A binder for this site on a transcriptional regulator from Bacillota faced a mixed chemical problem. It had to cover aromatic and aliphatic side chains spread over several helices while accommodating the charged and polar groups between them.

Target sequence: MIKEQPLVVQKGESVDFTPYESKFKALADQKRLQIMYELTQRGNTCVCDLVDILDMPQSKLSYHLKILLDAGLINRETRGTWSYYELNHNEVNHLLSPELCCIFRK

Starting minibinder sequence: GEEERLEKKMKSLVKEMKEEGASKKLLKKFEEAEKKSREEAMKALEELAEEFKRRAAKEGISEERIRAFFRLAADIVVLYWLLRRASQ

Structure prediction before any mutation:
Amino acid sequence: MIKEQPLVVQKGESVDFTPYESKFKALADQKRLQIMYELTQRGNTCVCDLVDILDMPQSKLSYHLKILLDAGLINRETRGTWSYYELNHNEVNHLLSPELCCIFRK
Amino acid sequence: GEEERLEKKMKSLVKEMKEEGASKKLLKKFEEAEKKSREEAMKALEELAEEFKRRAAKEGISEERIRAFFRLAADIVVLYWLLRRASQ
């Protein structure tokens, strides 16, 4: 009987958890989910409009937008002095099951 | 509906954590938090994710299982959000 002896002692194919964990942490907030939903419905949207839509002070909105941006769940485009945001649909589609990702798809 | 989908996703997540040998104490804490409030359940889910990461790093869990776990977790968070919106 041959004992199972690995030819190479690996700690496995060590996968970097950081992209999965950071995206999950960014997603796991009720306000951030609402922001993502509004961007889904509206498309590319100015931060000033988001303040009104969400009834959220700009400093609090900016805090959440930075978390979403750093995790890659939204994209930012600057035109002149204005920042515009839109959902990163491809990343969101990869995070959720097919029956749920449609919520964040137009 | 969405409550039934949430229950199914929760059972799948608990099953995944049990197969990874998560502590019974942590799993009970998650289940108790879920009964109290969705906010507490979301915090407990983050704790489960940390435990999953810690065990996966030790045991060399495949990327497929990592993606499956985080997909379940993300689905649960979205379902909590949907249910909260429906109740308002």

The 88-residue binder met the target mainly through its third and fourth helices, and every replacement was made in the binder. All structures and outcomes were computed, with nothing measured in a laboratory.

## Design 1

Ile66 to Val and Ala74 to Ser altered helix 4. Ile66 had rested against target Val15, Phe17 and Tyr20, while Ala74 had only grazed the target. Versus the starting design, the pair was predicted to bind better, and both were kept. Val66 gave up Val15, Ser74 remained marginal, and binder Arg71 gained a hydrogen bond to the backbone of target His94. That bond may have helped, but neither replacement could be credited alone.

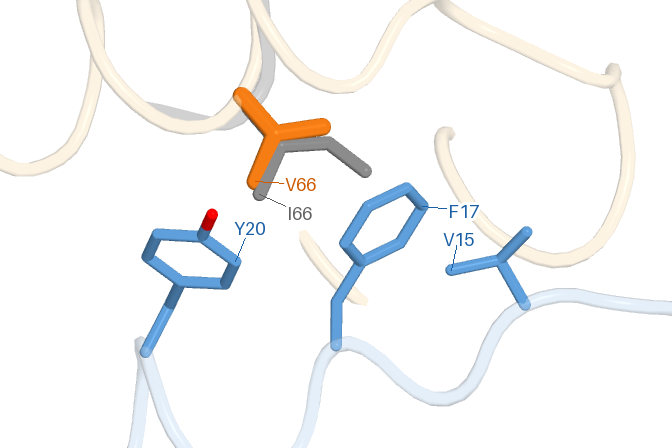
Ile66 to Val beside target Val15, Phe17 and Tyr20, with the old side chain gray, the new one orange and target residues blue. In every panel, a dashed line is a polar contact in that particular model; the text follows the consensus of the predictions, so the two can differ.

## Design 2

Trp81 to Phe changed a helix 4 ring lying against target Gln30, Leu33, Gln34 and Tyr37. The modelled interaction was undisturbed in strength, and Trp81 stayed. Phenylalanine kept those partners and added target Ile103, suggesting that a smaller aromatic ring sufficed.

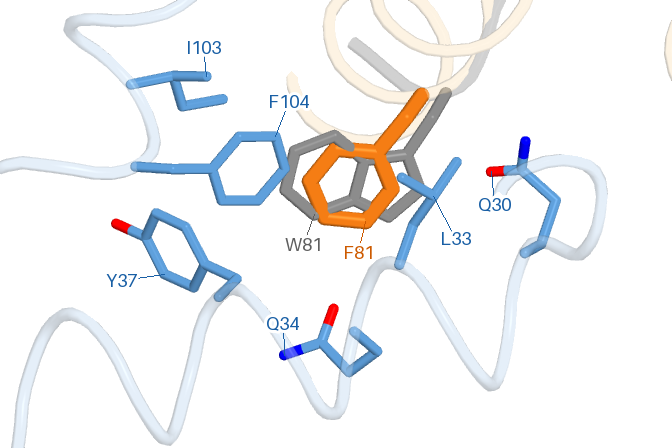
Trp81 to Phe among target Gln30, Leu33, Gln34, Tyr37 and Ile103.

## Design 3

Val66 to Ala and Val77 to Leu changed helix 4, where Val66 had touched target Phe17 and Tyr20, and Val77 target Phe24 and Ala28. Built from the best design so far, the variant was the weaker predicted binder and was dropped. Ala66 lost Tyr20, while Leu77 added target Leu27. Either lost packing or crowding could have been responsible.

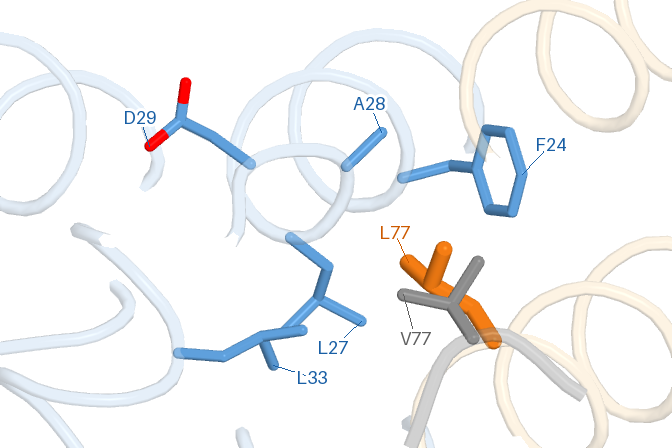
Val77 to Leu near target Phe24, Leu27 and Ala28.

## Design 4

Asp75 to Met replaced a helix 4 residue that touched target Leu100 and hydrogen-bonded to the backbone and side chain of target Ser97. Versus the best design so far, it was predicted to bind far worse and was discarded. The variant could not be placed reliably on the target, probably because methionine could not reproduce the carboxylate's hydrogen bonds.

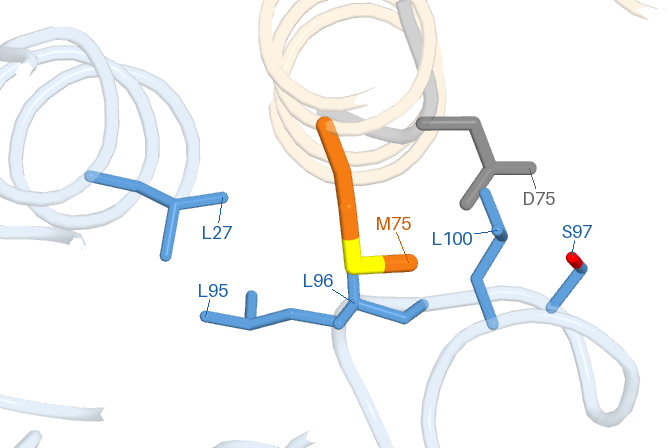
Asp75 to Met, superimposed on the earlier pose, near target Leu96, Ser97 and Leu100.

## Design 5

Glu63 to Leu accompanied Val78 to Thr in helix 4. Glu63 had touched target Phe17 and hydrogen-bonded to Tyr20; Val78 had met target Leu96 and Phe104. Due to these replacements, the predicted interaction was severely undermined, and neither was kept. The binder shifted, leaving Leu63 without a steady partner and Thr78 just brushing target Phe24. Both the lost hydrogen bond and a hydroxyl introduced at a nonpolar patch were plausible causes.

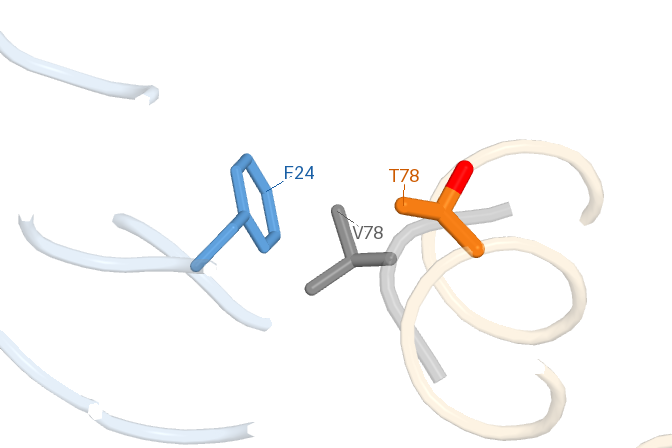
Val78 to Thr near target Phe24, with the earlier binder superimposed on the new pose.

## Design 6

Phe70 to Met and Leu82 to His also lay in helix 4. Phe70 had contacted target Tyr20, Glu21 and Phe24, and Leu82 target Ile103. This variant was computed to be the weaker binder and was set aside. His82 still met Ile103, but Met70 lost Glu21. The missing ring may have mattered, as may histidine's polarity.

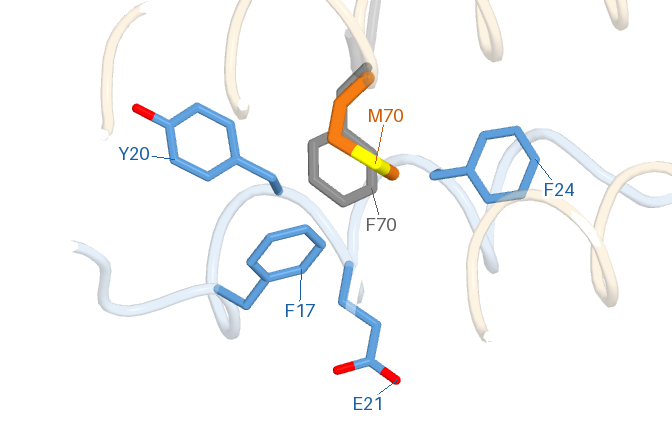
Phe70 to Met beside target Phe17, Tyr20, Glu21 and Phe24.

## Design 7

Glu50 to Lys reversed a helix 3 charge close to the similarly negative target Glu21. Versus the best design so far, it was predicted to bind about equally well, so Glu50 remained. Lys50 scarcely reached Glu21, suggesting that this pairing of charges counted for little.

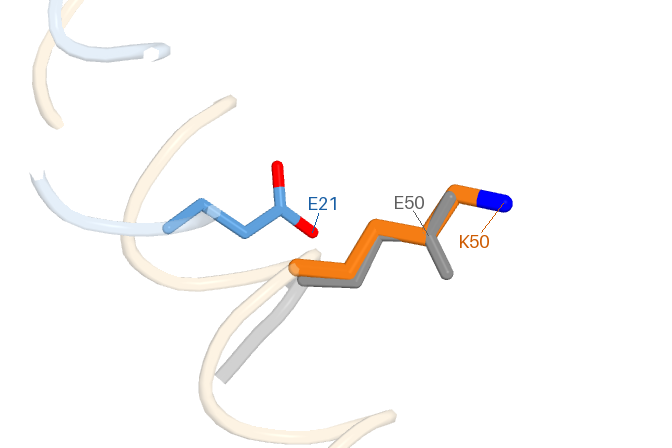
Glu50 to Lys near target Glu21.

## Design 8

Phe70 to Leu, made alone, replaced the ring against target Tyr20, Glu21 and Phe24. Due to this replacement, the modelled interaction was undermined, and Phe70 stayed. Leucine lost Glu21, as methionine had, and binder Val66 lost Tyr20. Hydrophobicity alone apparently could not substitute for the phenyl ring's shape.

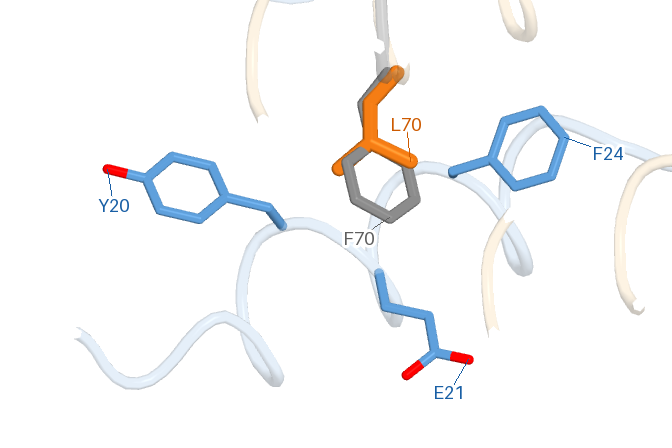
Phe70 to Leu beside target Tyr20, Glu21 and Phe24.

## Design 9

Trp81 to Val and Arg84 to Tyr altered the end of helix 4. Trp81 had spanned target Gln30, Leu33, Gln34 and Tyr37, while Arg84 had skimmed Gln30. The variant was by far the weaker predicted binder and was rejected. Tyr84 remained peripheral, and Val81 reached neither Gln34 nor Tyr37, making the lost tryptophan surface the likelier cause.

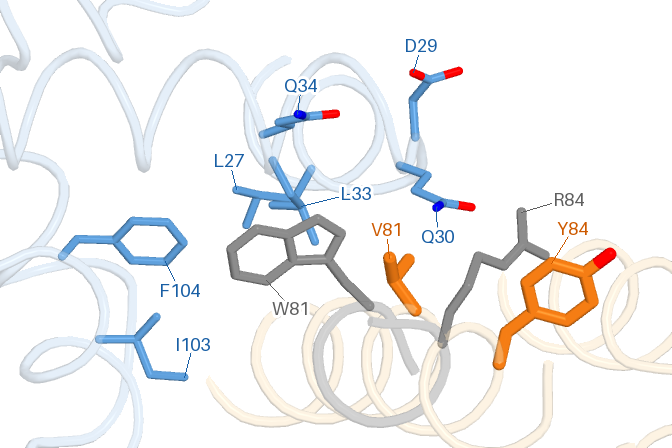
Trp81 to Val and Arg84 to Tyr near target Gln30, Leu33 and Gln34.

## Design 10

Glu46 to Thr shortened a helix 3 residue in faint contact with target Phe24 and Ala28. Versus the best design so far, it was predicted to bind better and was carried forward. Thr46 and binder Glu50 now lay against target Lys25, while binder Met42 reached target Gln30 and binder Val77 reached target Leu27. The compact, neutral side chain may have let the helices settle more snugly.

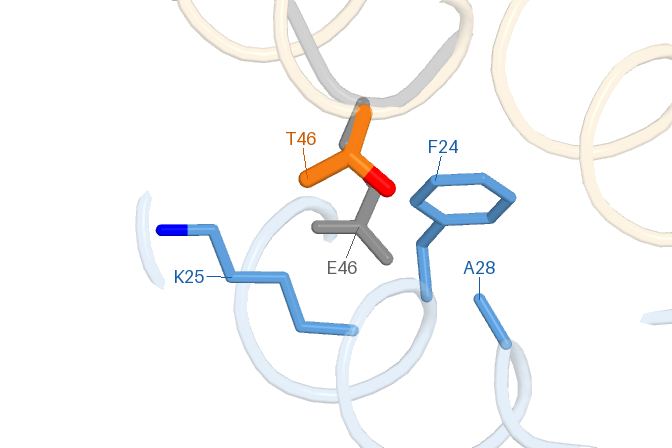
Glu46 to Thr beside target Phe24, Lys25 and Ala28.

## Design 11

Glu63 to Leu was paired with Arg71 to His in helix 4. Glu63 had touched target Val15 and Phe17 and hydrogen-bonded to Tyr20; Arg71 had lain along target Leu96 and Ser97. Due to the pair, the predicted interaction was greatly undermined, and both were dropped. His71 gained hydrogen bonds to the backbone of target Leu95 and Ser97, but Leu63 lost Phe17 and the bond to Tyr20. Together with design 5, this implicated Leu63 without isolating it.

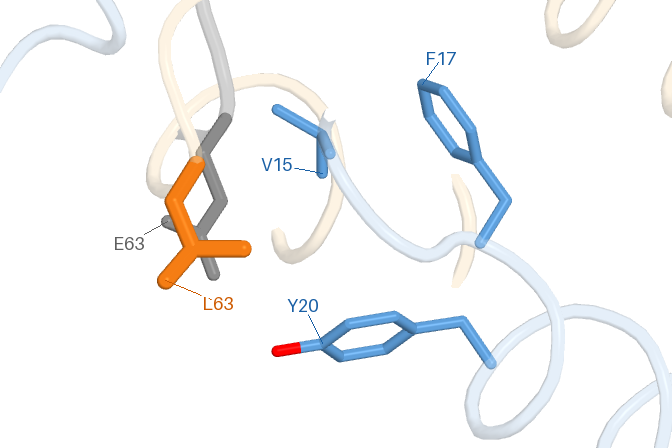
Glu63 to Leu beside target Val15, Phe17 and Tyr20.

## Design 12

Phe70 to Arg and Asp75 to His replaced the ring against target Tyr20, Glu21 and Phe24 and the carboxylate bonded to target Ser97. The variant was much the weaker binder in the prediction and was discarded. No dependable arrangement of the complex emerged. A charge among aromatic residues, disrupted hydrogen bonding, or both might have been responsible.

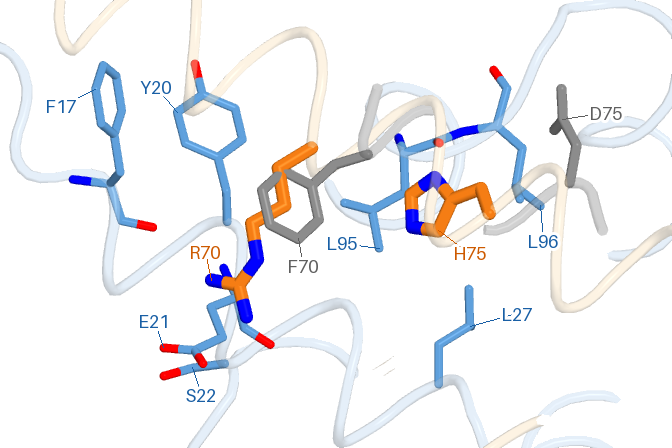
Phe70 to Arg and Asp75 to His, superimposed on the earlier pose, near target Tyr20, Glu21, Leu95 and Leu96.

## Design 13

Arg38 to Ala trimmed a helix 3 residue with no persistent target contact. Versus the best design so far, it was predicted to bind worse, so Arg38 stayed. Ala38 grazed target Gln30, and binder Trp81 lost a hydrogen bond to target Gln34. The contacts at position 38 itself did not explain the result.

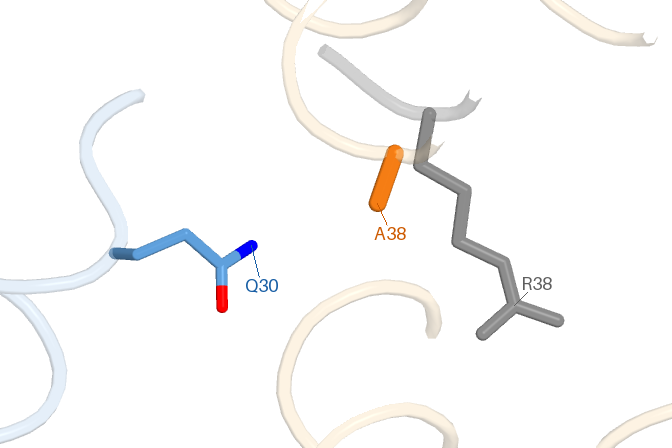
Arg38 to Ala near target Gln30.

## Design 14

Lys53 to Leu in helix 3 accompanied Val66 to Asp in helix 4. Both old residues had touched target Phe17; Lys53 had also formed a salt bridge with target Glu21, and Val66 had met target Tyr20. Due to these replacements, the computed interaction was badly undermined, and neither was retained. Leu53 moved to target Phe24, and Asp66 kept only Phe17. The broken salt bridge and a carboxylate against a nonpolar ring were both likely costs.

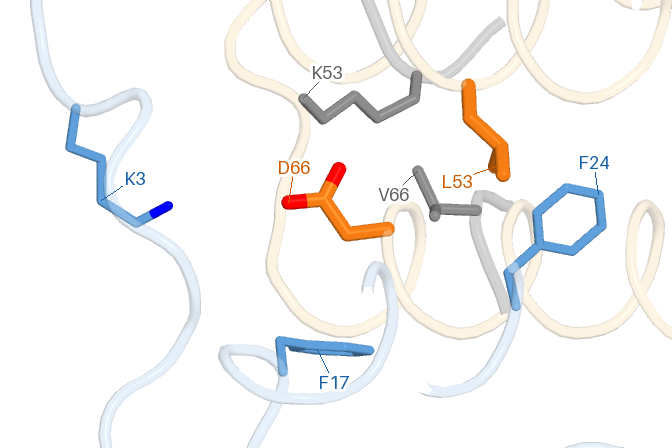
Lys53 to Leu and Val66 to Asp with target Lys3, Phe17 and Phe24, the earlier binder superimposed on the new pose.

## Design 15

Ala56 to Ile in helix 3 and Ala73 to Trp in helix 4 enlarged residues facing target Phe17 and Phe24, respectively. The variant was a far weaker predicted binder and was dropped. Each kept its partner, but binder Leu45 lost Phe24, and binder Thr46 and Glu50 lost their packing against target Lys25. The added bulk may have wedged helix 3 away.

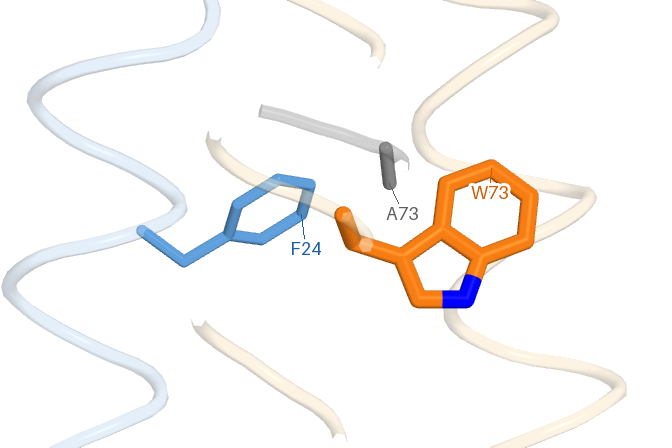
Ala73 to Trp beside target Phe24.

## Design 16

Asp75 to Glu lengthened the residue bonded to target Ser97, and Trp81 to Lys replaced the ring spanning target Gln30, Leu33, Gln34 and Tyr37. Versus the best design so far, the pair was predicted to bind far worse and was rejected. Glu75 preserved the hydrogen bonds, whereas Lys81 kept only Leu33. This pointed toward position 81, although a cost from glutamate could not be excluded.

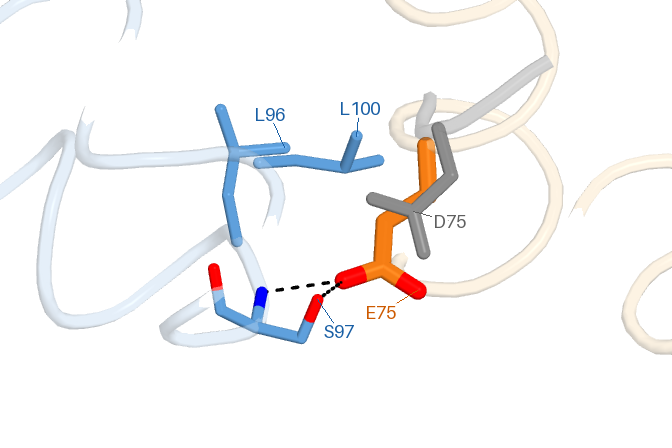
Asp75 to Glu beside target Leu96, Ser97 and Leu100.

## Design 17

Ile61 to Phe, in the loop before helix 4, accompanied Arg84 to Glu. The old residues had only brushed target Phe17 and Gln30, respectively. Due to the pair, the predicted interaction was reinforced, and both were kept. The new residues remained just as peripheral, but binder Glu39, Met42 and Thr46 gained contacts with target Gln30, Asp29 and Phe24, respectively. The benefit may therefore have been indirect.

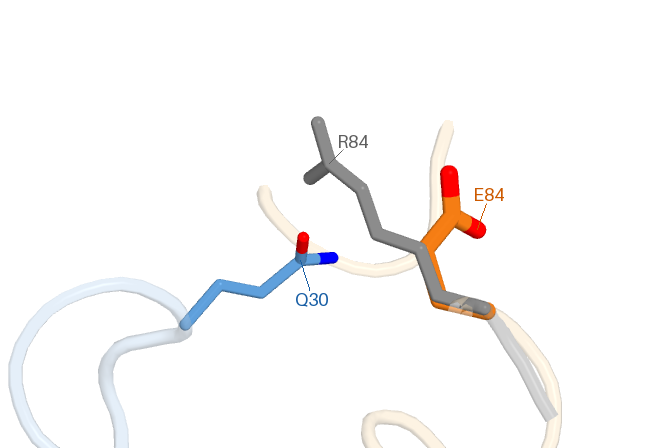
Arg84 to Glu near target Gln30.

## Design 18

Arg67 to Val and Ala73 to Asn changed helix 4 residues resting on target Tyr20 and Phe24, respectively. The variant was predicted to be neither appreciably stronger nor weaker and was not adopted. Both contacts persisted, suggesting that position 67 did not need its charge and position 73 tolerated modest growth.

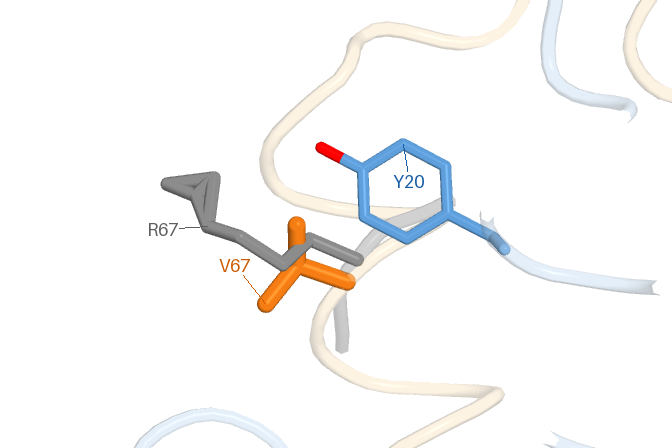
Arg67 to Val beside target Tyr20.

## Design 19

Ser62 to Pro changed a loop residue grazing target Phe17, and Phe70 to Tyr added a hydroxyl to the ring against target Tyr20, Glu21 and Phe24. Versus the best design so far, the pair was predicted to bind worse and was set aside. Tyr70 kept those partners, but Pro62 made no lasting contact and binder Glu63 lost Phe17. Either a stiffened loop or a poorly accommodated hydroxyl could have been the cause.

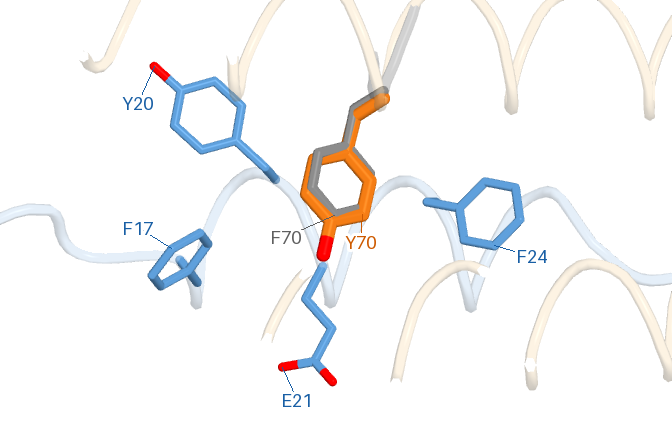
Phe70 to Tyr beside target Phe17, Tyr20, Glu21 and Phe24.

## What the predictions favored

Design 17 was the best overall and was predicted to bind far better than the start. It carried Glu46 to Thr, Ile61 to Phe, Ile66 to Val, Ala74 to Ser and Arg84 to Glu.

Final sequence: GEEERLEKKMKSLVKEMKEEGASKKLLKKFEEAEKKSREEAMKALTELAEEFKRRAAKEGFSEERVRAFFRLASDIVVLYWLLERASQ

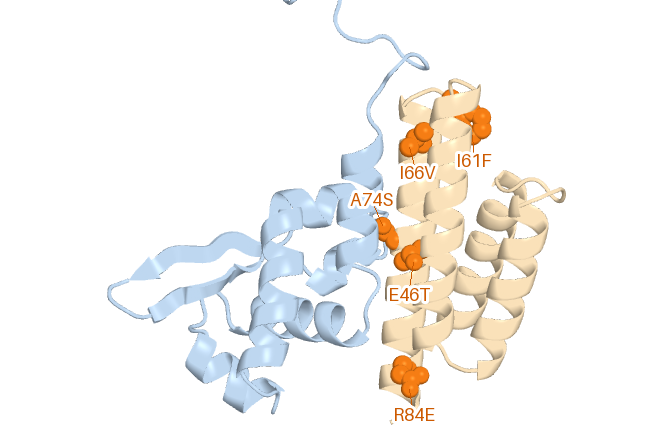
The final complex, with the target pale blue, the binder pale orange and side chains that differ from the start as orange spheres.

The predictions favored preserving the central contacts of helix 4 while adjusting their surroundings. Those contacts called for phenylalanine at binder position 70 against target Tyr20, Glu21 and Phe24, aspartate at 75 to hydrogen-bond with target Ser97, and tryptophan or phenylalanine at 81 to reach from target Gln30 to Tyr37. Paired replacements gave less direct support for keeping binder Lys53 for its salt bridge, Glu63 for its hydrogen bond, and valines at 66, 77 and 78 for nonpolar packing. In helix 3, threonine was preferred to glutamate at 46, and arginine to alanine at 38.

The changes to avoid in the binder were removing the ring at 70 or 81 and giving up the carboxylate at 75. Designs that included a charge at 66, a hydroxyl at 78, or added bulk at 56 and 73 together were also predicted to bind far worse.